Engineer: The site on this cold-shock protein from Gammaproteobacteria sets exposed aromatic rings among charged and polar groups. How does an antibody cover the greasy parts without leaving buried polar groups unpaired?

The target is: MATGVVKWFDDAVGTGLIIADEGGQDLFAHFRSICGDGSETLSKGQRVEFEIVHGPNGLQADLIRPLQDPLN

The starting antibody Fv is: VH: EVQLVQSGAEVKKPGSSVKVSCKASGYTSTFYIMHWVRQAPGQGLEWIGEIFDIFDYIKYNQKFKDRATLTVDKSTSTAYMELSSLRSEDTAVYYCARLDGDEEGPKPPVWGQGTLVTVSS VL: DIQMTQSPSSVSASVGDRVTITCKASQSVSNYLAWYQQKPGKSPKLLIYKASILQSGVPSRFSDSGSGTDFTLTISSLQPEDFATYFCQQYKDRPHTFGGGTKVEIK

This is the structural model for those sequences.
């Protein structure tokens, strides 16, 4: 499991980009790869954990889960 | 910018099928979504569905899900829309519209020139 | 499905006129709304997306106002090349849906 932050996510397209904490190539994310009982969306700046997989056009994030932010 | 060239006009009999192709040139995106939309003569636009190139995901408008099939052939940069069990009300211009994306995010869609499908007895 | 109700269905206008076209969604589409122009025999041409962003090469006389459910396309000073049919589109939810169109005609 890797961790990172959502660079952007477009709700209309259902896709986004994740910056891995470890560095390297940014990772594309599809709403179907978002796990849990929440929305099929992510927000810019949201902390996430995920698996890195090889897709047809490069690296993608899969099994994406929100990391719990410290509560206010 | 991507250009989309669709297959030529077709005349079909009721009950048959049609397969419209949409070939992209100038492909430089890291992912894309191909939308299919139709327009009956003198009428508005109707969304048929969408297919992603990299996420193994297809969504159909419920109206068409039993008759429409969307596919992509990545080796030829060509997307296809097949509509079966054709009826006269399927007479329309069929458009592909492609939304490309990269590290900066999704771009506005580019439209193909349209394919007239005429269904007549 | 989100219904898009567009009005008027047609408008007769002269060069230089201000033209307004309205589009109402049956439920909120936030800012996921686009406007298209279409001329006979041509594919739709994107004018505005995200309810406010002009597509590259689109003249500034085209603008959108509104959000949520009520949107207005304005052509501030109609030009000869603006005689066409205009459609709104919501792309918040699937299926994507379009307004019925507004034909802008010379009069």
């Amino acid at each position: 499991m890797a961790t990172g932050v959502v660079k952007w996510f477009d709700d209309a397209v259902g896709t986004g980009l994740i910056i891995a904490d470890e560095g390297g190539q940014d990772l594309f994310a599809h709403f179907r790869s978002i796990c849990g009982d929440g929305s099929e969306t992510l927000s810019k700046g949201q902390r996430v954990e995920f698996e890195i997989v090889h897709g047809p056009n490069g690296l993608q994030a899969d099994l994406i889960r929100p990391l719990q932010d410290p509560l206010n | 910018e991507v250009q989309l060239v669709q297959s030529g006009a077709e005349v079909k009999k009721p009950g048959s099928s049609v397969k419209v192709s949409c070939k992209a040139s100038g492909y430089t995106s890291t992912f894309y979504i191909m939308h299919w939309v139709r327009q009956a003569p003198g009428q508005g636009l109707e969304w048929i569905g969408e297919i992603f190139d990299i996420f193994d995901y297809i969504k159909y408008n419920q109206k068409f899900k039993d008759r429409a099939t969307l596919t992509v052939d990545k080796s030829t940069s060509t997307a296809y829309m097949e509509l079966s069990s054709l009826r006269s009300e399927d007479t329309a211009v069929y458009y592909c519209a492609r939304l490309d994306g990269d590290e900066e995010g999704p771009k506005p869609p580019v439209w193909g020139q349209g394919t007239l499908v005429t269904v007549s007895s | 499905d989100i219904q898009m109700t567009q009005s008027p269905s047609s408008v007769s206008a002269s060069v230089g006129d201000r033209v307004t076209i309205t589009c109402k969604a049956s439920q909120s589409v936030s800012n996921y709304l686009a406007w298209y122009q279409q001329k006979p025999g041509k594919s739709p041409k994107l004018l505005i997306y995200k309810a406010s962003i002009l597509q590259s090469g689109v003249p500034s006389r085209f603008s959108d106002s509104g959000s949520g459910t009520d949107f207005t396309l304005t052509i501030s000073s109609l030009q000869p090349e603006d005689f066409a049919t205009y459609f709104c589109q919501q792309y918040k939810d699937r299926p994507h849906t379009f307004g019925g169109g507004t034909k802008v005609e010379i009069k």

Analyst: Every structure here, and every verdict on binding, comes from computation rather than measurement. Numbering runs sequentially along each chain. The target presents W8, F28 and H30 on strands, F31 and R32 in a helix, and A12, V13, P56 and N57 in loops.

Engineer: What does heavy-chain T30N do? The threonine, in CDR-H1, rests against target F28.

Analyst: It is predicted to boost binding, so this mutant becomes the reference, the design that further swaps are made on and compared with. Asparagine keeps the F28 contact and adds a backbone hydrogen bond with target N57, which may explain the gain.

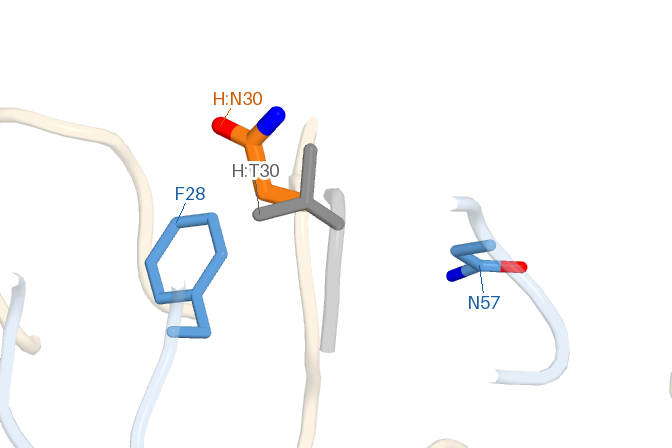
Heavy-chain T30N beside target F28 and N57, with the old side chain gray, the new one orange and target residues blue. Throughout, dashed lines are the polar contacts of just the one model drawn; the discussion ignores those that don't recur across predictions.

Engineer: And heavy-chain I54A, where the CDR-H2 isoleucine lies against target P56 and N57?

Analyst: That is predicted to diminish binding sharply, and the reference stands. The mutant cannot be placed reliably on the target, so I can only suggest that this reference depends on the isoleucine's packing.

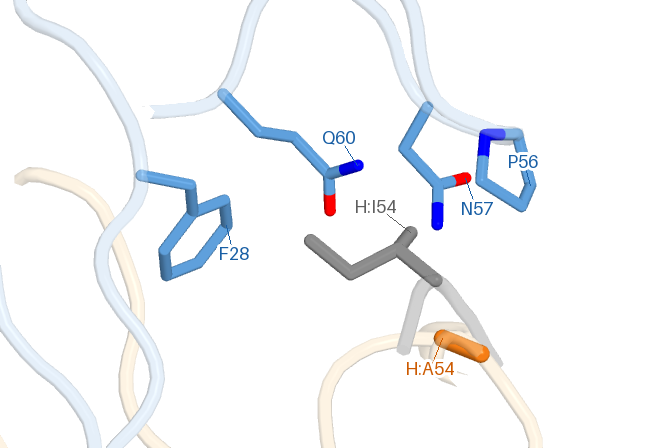
Heavy-chain I54A with target F28, P56, N57 and Q60.

Engineer: Suppose heavy-chain F31I comes with light-chain S30G and Y91F. The phenylalanine touches target T15 and F28, the serine has no stable partner, and the tyrosine meets target A12.

Analyst: Together they are predicted to diminish binding greatly, and none is kept. No dependable bound arrangement emerges, and the blame cannot be divided among the swaps.

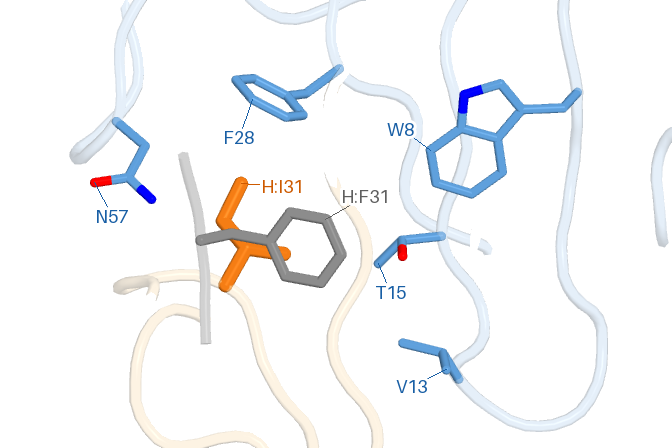
Heavy-chain F31I with target W8, V13, T15, F28 and N57.

Engineer: What about heavy-chain G101I? That CDR-H3 glycine makes no lasting contact.

Analyst: This swap is predicted to boost binding and joins the reference. Isoleucine reaches target V13, although heavy-chain N30 loses target F28 and N57, and heavy-chain F55 loses target T15. Covering the hydrophobic valine plausibly outweighs those losses, and replacing glycine may also steady the loop.

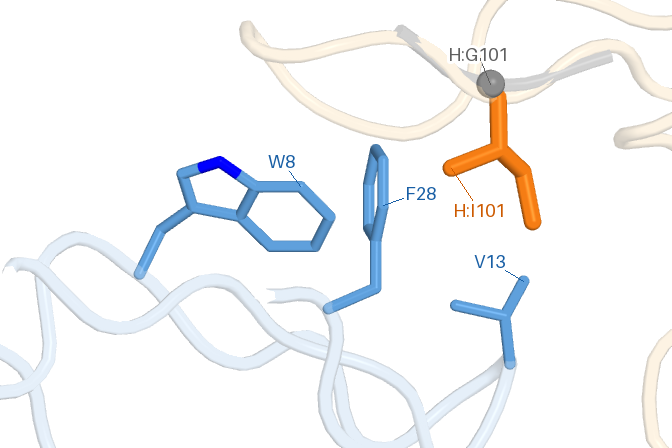
Heavy-chain G101I with target W8, V13 and F28.

Engineer: Take heavy-chain F52Y, Y57N and P106V together. On the target, the phenylalanine touches H30, the tyrosine H30, F31 and R32, and the proline W8, D10 and V13.

Analyst: The combination is predicted to diminish binding severely and is dropped. The new tyrosine hydrogen-bonds to the target's V13 backbone, but asparagine loses R32, valine loses W8, and heavy-chain L99 and I101 leave V13. The lost packing probably costs more than the bond returns, though no swap is isolated.

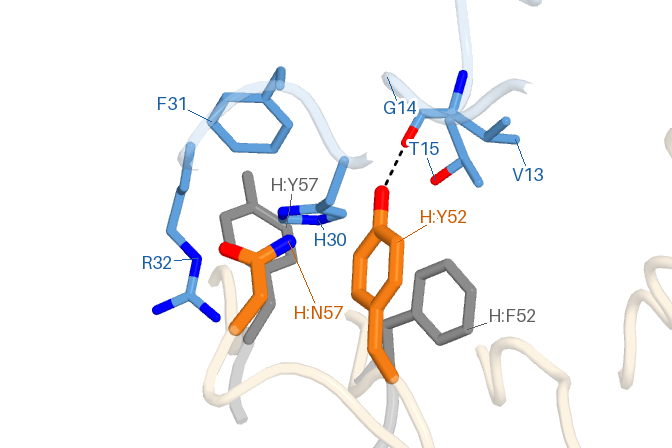
Heavy-chain Y57N and F52Y with target V13, T15, H30, F31 and R32.

Engineer: How does heavy-chain F31Y fare? The existing ring sits against target T15 and F28.

Analyst: Predicted binding is about the same, so phenylalanine stays. Tyrosine keeps F28 but not T15, which heavy-chain F52 picks up, while heavy-chain N30 hydrogen-bonds to target N57. These shifts seem to cancel.

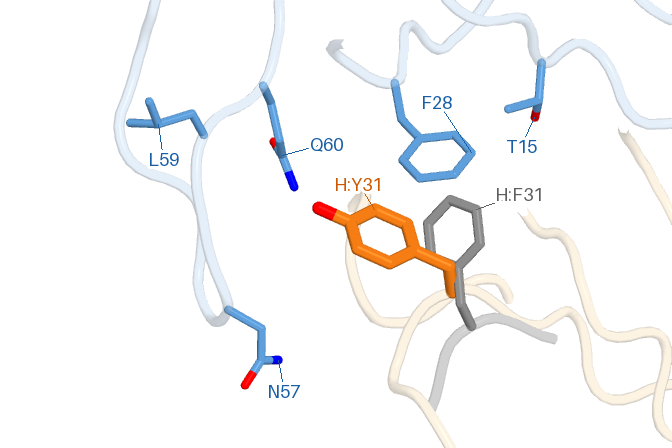
Heavy-chain F31Y with target T15, F28, N57 and Q60.

Engineer: And heavy-chain Y57W, at the tyrosine spanning target H30, F31 and R32?

Analyst: Tryptophan is predicted to diminish binding, and the reference keeps tyrosine. The same residues are touched, so the contacts don't explain it. The larger ring may fit less comfortably beside the helix.

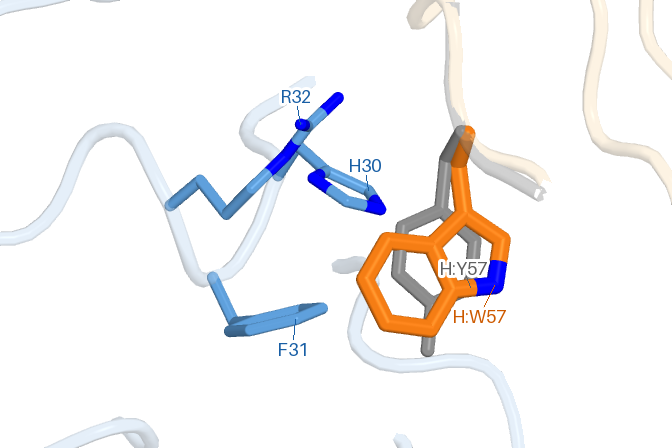
Heavy-chain Y57W with target H30, F31 and R32.

Engineer: Heavy-chain N30 now only grazes target N57. What happens with N30D?

Analyst: Binding is predicted to hold level, and asparagine remains. Aspartate grazes N57 too, so its charge probably stays exposed to water.

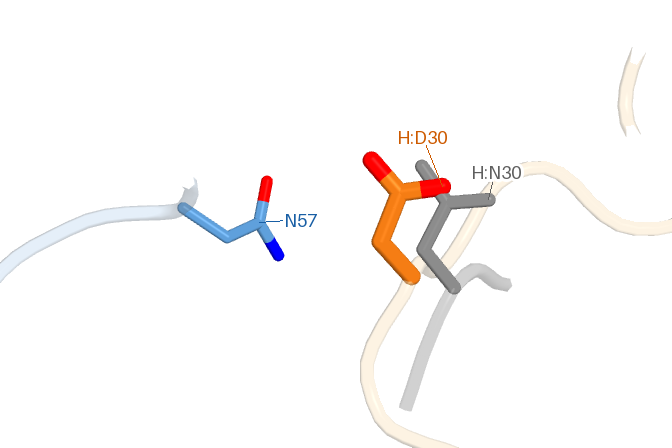
Heavy-chain N30D with target N57.

Engineer: What of light-chain Y32Q? This CDR-L1 tyrosine leans on target D11 and A12.

Analyst: The prediction is little change, and the swap isn't carried forward. Glutamine merely brushes A12, while heavy-chain F52 gains target T15. Either the ring contributes little or the new contact compensates.

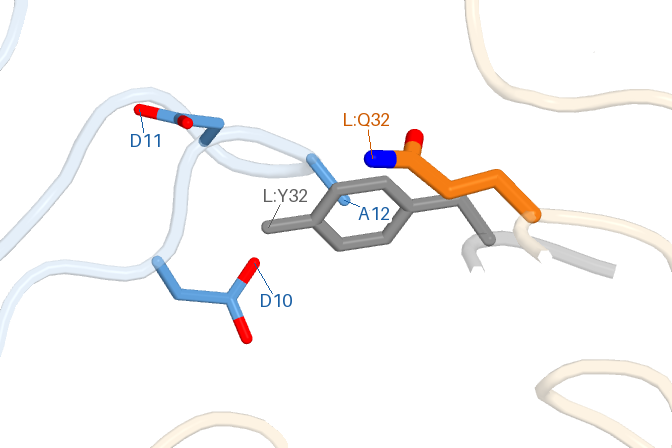
Light-chain Y32Q with target D10, D11 and A12.

Engineer: What does heavy-chain I54A do in the current reference, where the isoleucine contacts just target N57?

Analyst: Here it is predicted to boost binding, and it is kept. Alanine skims target P56, N57 and Q60, while heavy-chain F52 gains target T15 and heavy-chain F55 gains target F28. This mutant differs from the earlier I54A mutant only by heavy-chain G101I. Perhaps that extra anchor lets the smaller residue make room for neighboring rings without unsettling the complex.

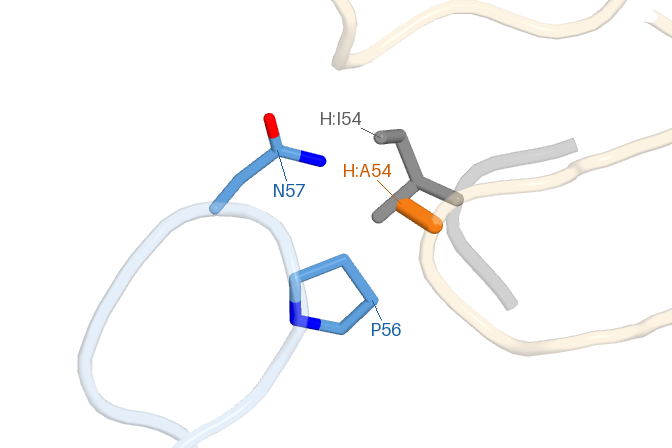
Heavy-chain I54A with target P56 and N57.

Engineer: Consider heavy-chain F31T and D53P with light-chain H96W. The phenylalanine touches target F28, and the other two have no consistent contact.

Analyst: The set is predicted to boost binding and becomes the reference. Threonine retains F28, proline brushes target P56, and tryptophan finds no steady target partner. Heavy-chain A54 now meets target N57, and heavy-chain I101 reaches F28. The loops may settle more closely, but no single swap can take the credit.

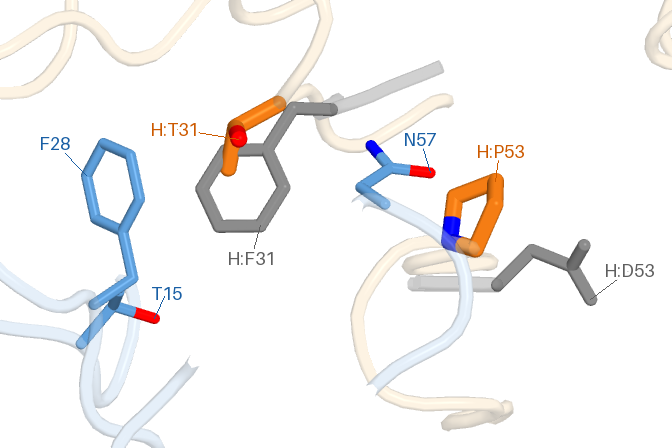
Heavy-chain F31T and D53P with target T15, F28 and N57.

Engineer: And heavy-chain L99M, where the CDR-H3 leucine scarcely reaches target V13?

Analyst: It leaves predicted binding essentially unchanged, so leucine stays. Methionine sits against V13, and light-chain Y32 gains packing and a hydrogen bond with target D10. The contacts don't account for the flat result, though ordering a flexible methionine could offset them.

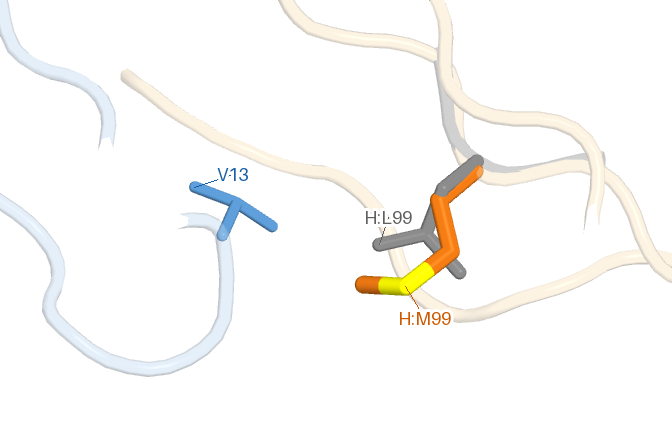
Heavy-chain L99M with target V13.

Engineer: How about heavy-chain I33L, F52Y and F55L? On the target, the first position touches V13 and the second T15 and H30. The third covers F28, A29, H30 and Q60, with a backbone hydrogen bond to R32.

Analyst: This mutant is predicted to diminish binding steeply and is set aside. Heavy-chain L33 keeps V13, and Y52 keeps H30 and hydrogen-bonds to T15, but L55 retains only H30 and the R32 bond. Heavy-chain N30 and A54 lose target N57, and heavy-chain Y57 loses H30, although light-chain Y32 bonds to the target's D11 backbone. Removing the broad ring at position 55 is a plausible cause, but the other swaps may contribute.

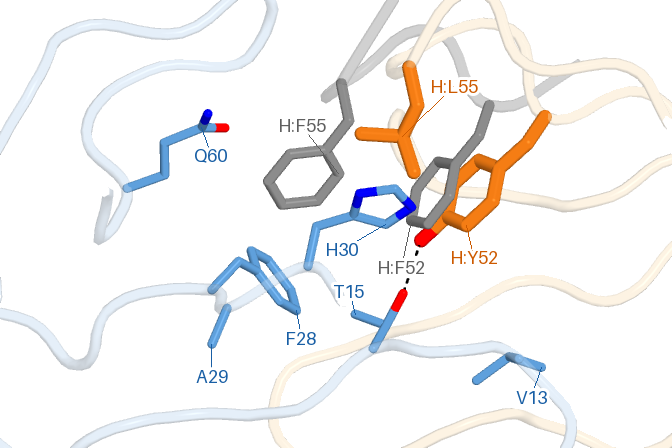
Heavy-chain F55L and F52Y with target T15, F28, A29, H30 and Q60.

Engineer: Heavy-chain E103 has a backbone hydrogen bond with target W8 and touches L17. What does E103D do?

Analyst: No real change in binding is predicted, and glutamate is retained. The shorter aspartate loses L17 but has backbone hydrogen bonds with target K7 and W8, apparently an even trade.

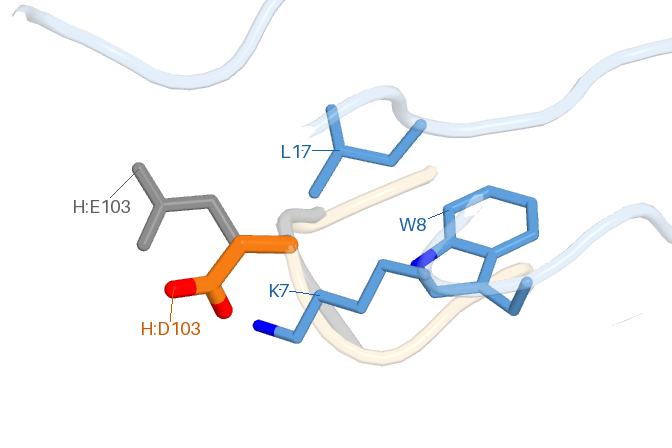
Heavy-chain E103D with target K7, W8 and L17.

Engineer: And heavy-chain G105L, at a glycine in faint contact with target W8?

Analyst: Leucine is predicted to diminish binding, so glycine stays. The side chain lies against W8, but heavy-chain I101 loses target V13. The added bulk may push CDR-H3 out of position.

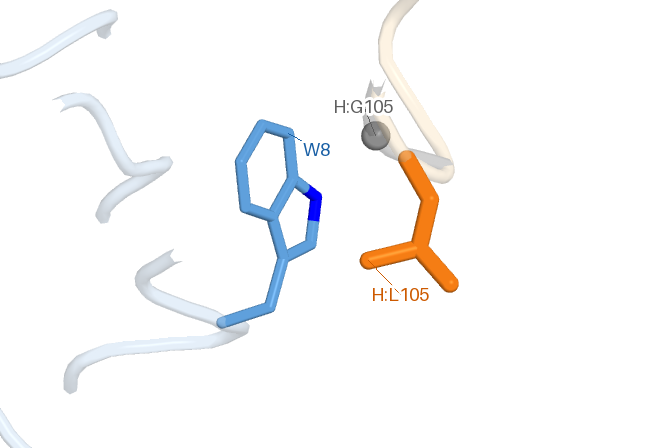
Heavy-chain G105L with target W8.

Engineer: Which design comes out best overall?

Analyst: The one carrying heavy-chain T30N, F31T, D53P, I54A and G101I with light-chain H96W. Together these are predicted to boost binding greatly over the start, and the interface is modelled with confidence.

Its sequence is: VH: EVQLVQSGAEVKKPGSSVKVSCKASGYTSNTYIMHWVRQAPGQGLEWIGEIFPAFDYIKYNQKFKDRATLTVDKSTSTAYMELSSLRSEDTAVYYCARLDIDEEGPKPPVWGQGTLVTVSS VL: DIQMTQSPSSVSASVGDRVTITCKASQSVSNYLAWYQQKPGKSPKLLIYKASILQSGVPSRFSDSGSGTDFTLTISSLQPEDFATYFCQQYKDRPWTFGGGTKVEIK

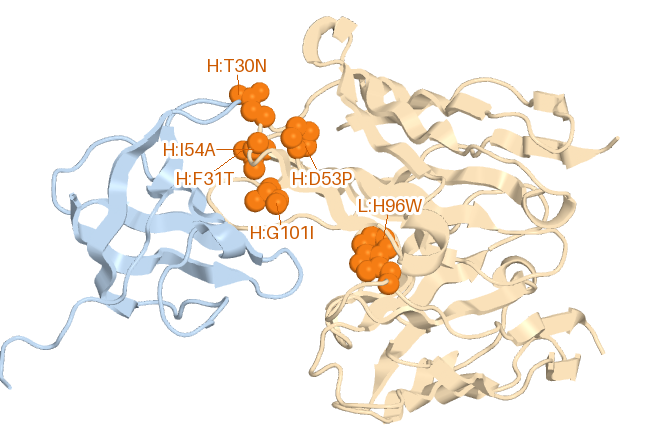
The whole final complex, with the target pale blue, the antibody pale orange and side chains that differ from the start as orange spheres.

Engineer: So what does this target want from a binder?

Analyst: The predictions favor hydrophobic cover from the heavy chain. Its I101 spans target W8, V13 and F28, supported by heavy-chain P106 and I33. Heavy-chain F52, F55 and Y57 gather aromatic rings around target H30. Hydrogen bonds involving backbone link heavy-chain N30 to target N57, heavy-chain E103 to target W8, and light-chain R94 to target A12. Heavy-chain positions 30 and 103 both tolerate aspartate, and position 31 need not be aromatic in the final setting. Alanine at heavy-chain 54 is favored only with I101 in place.

The predictions argue against tryptophan at heavy-chain 57, leucine at heavy-chain 105, and combinations that strip rings from CDR-H2, even when new hydrogen bonds appear.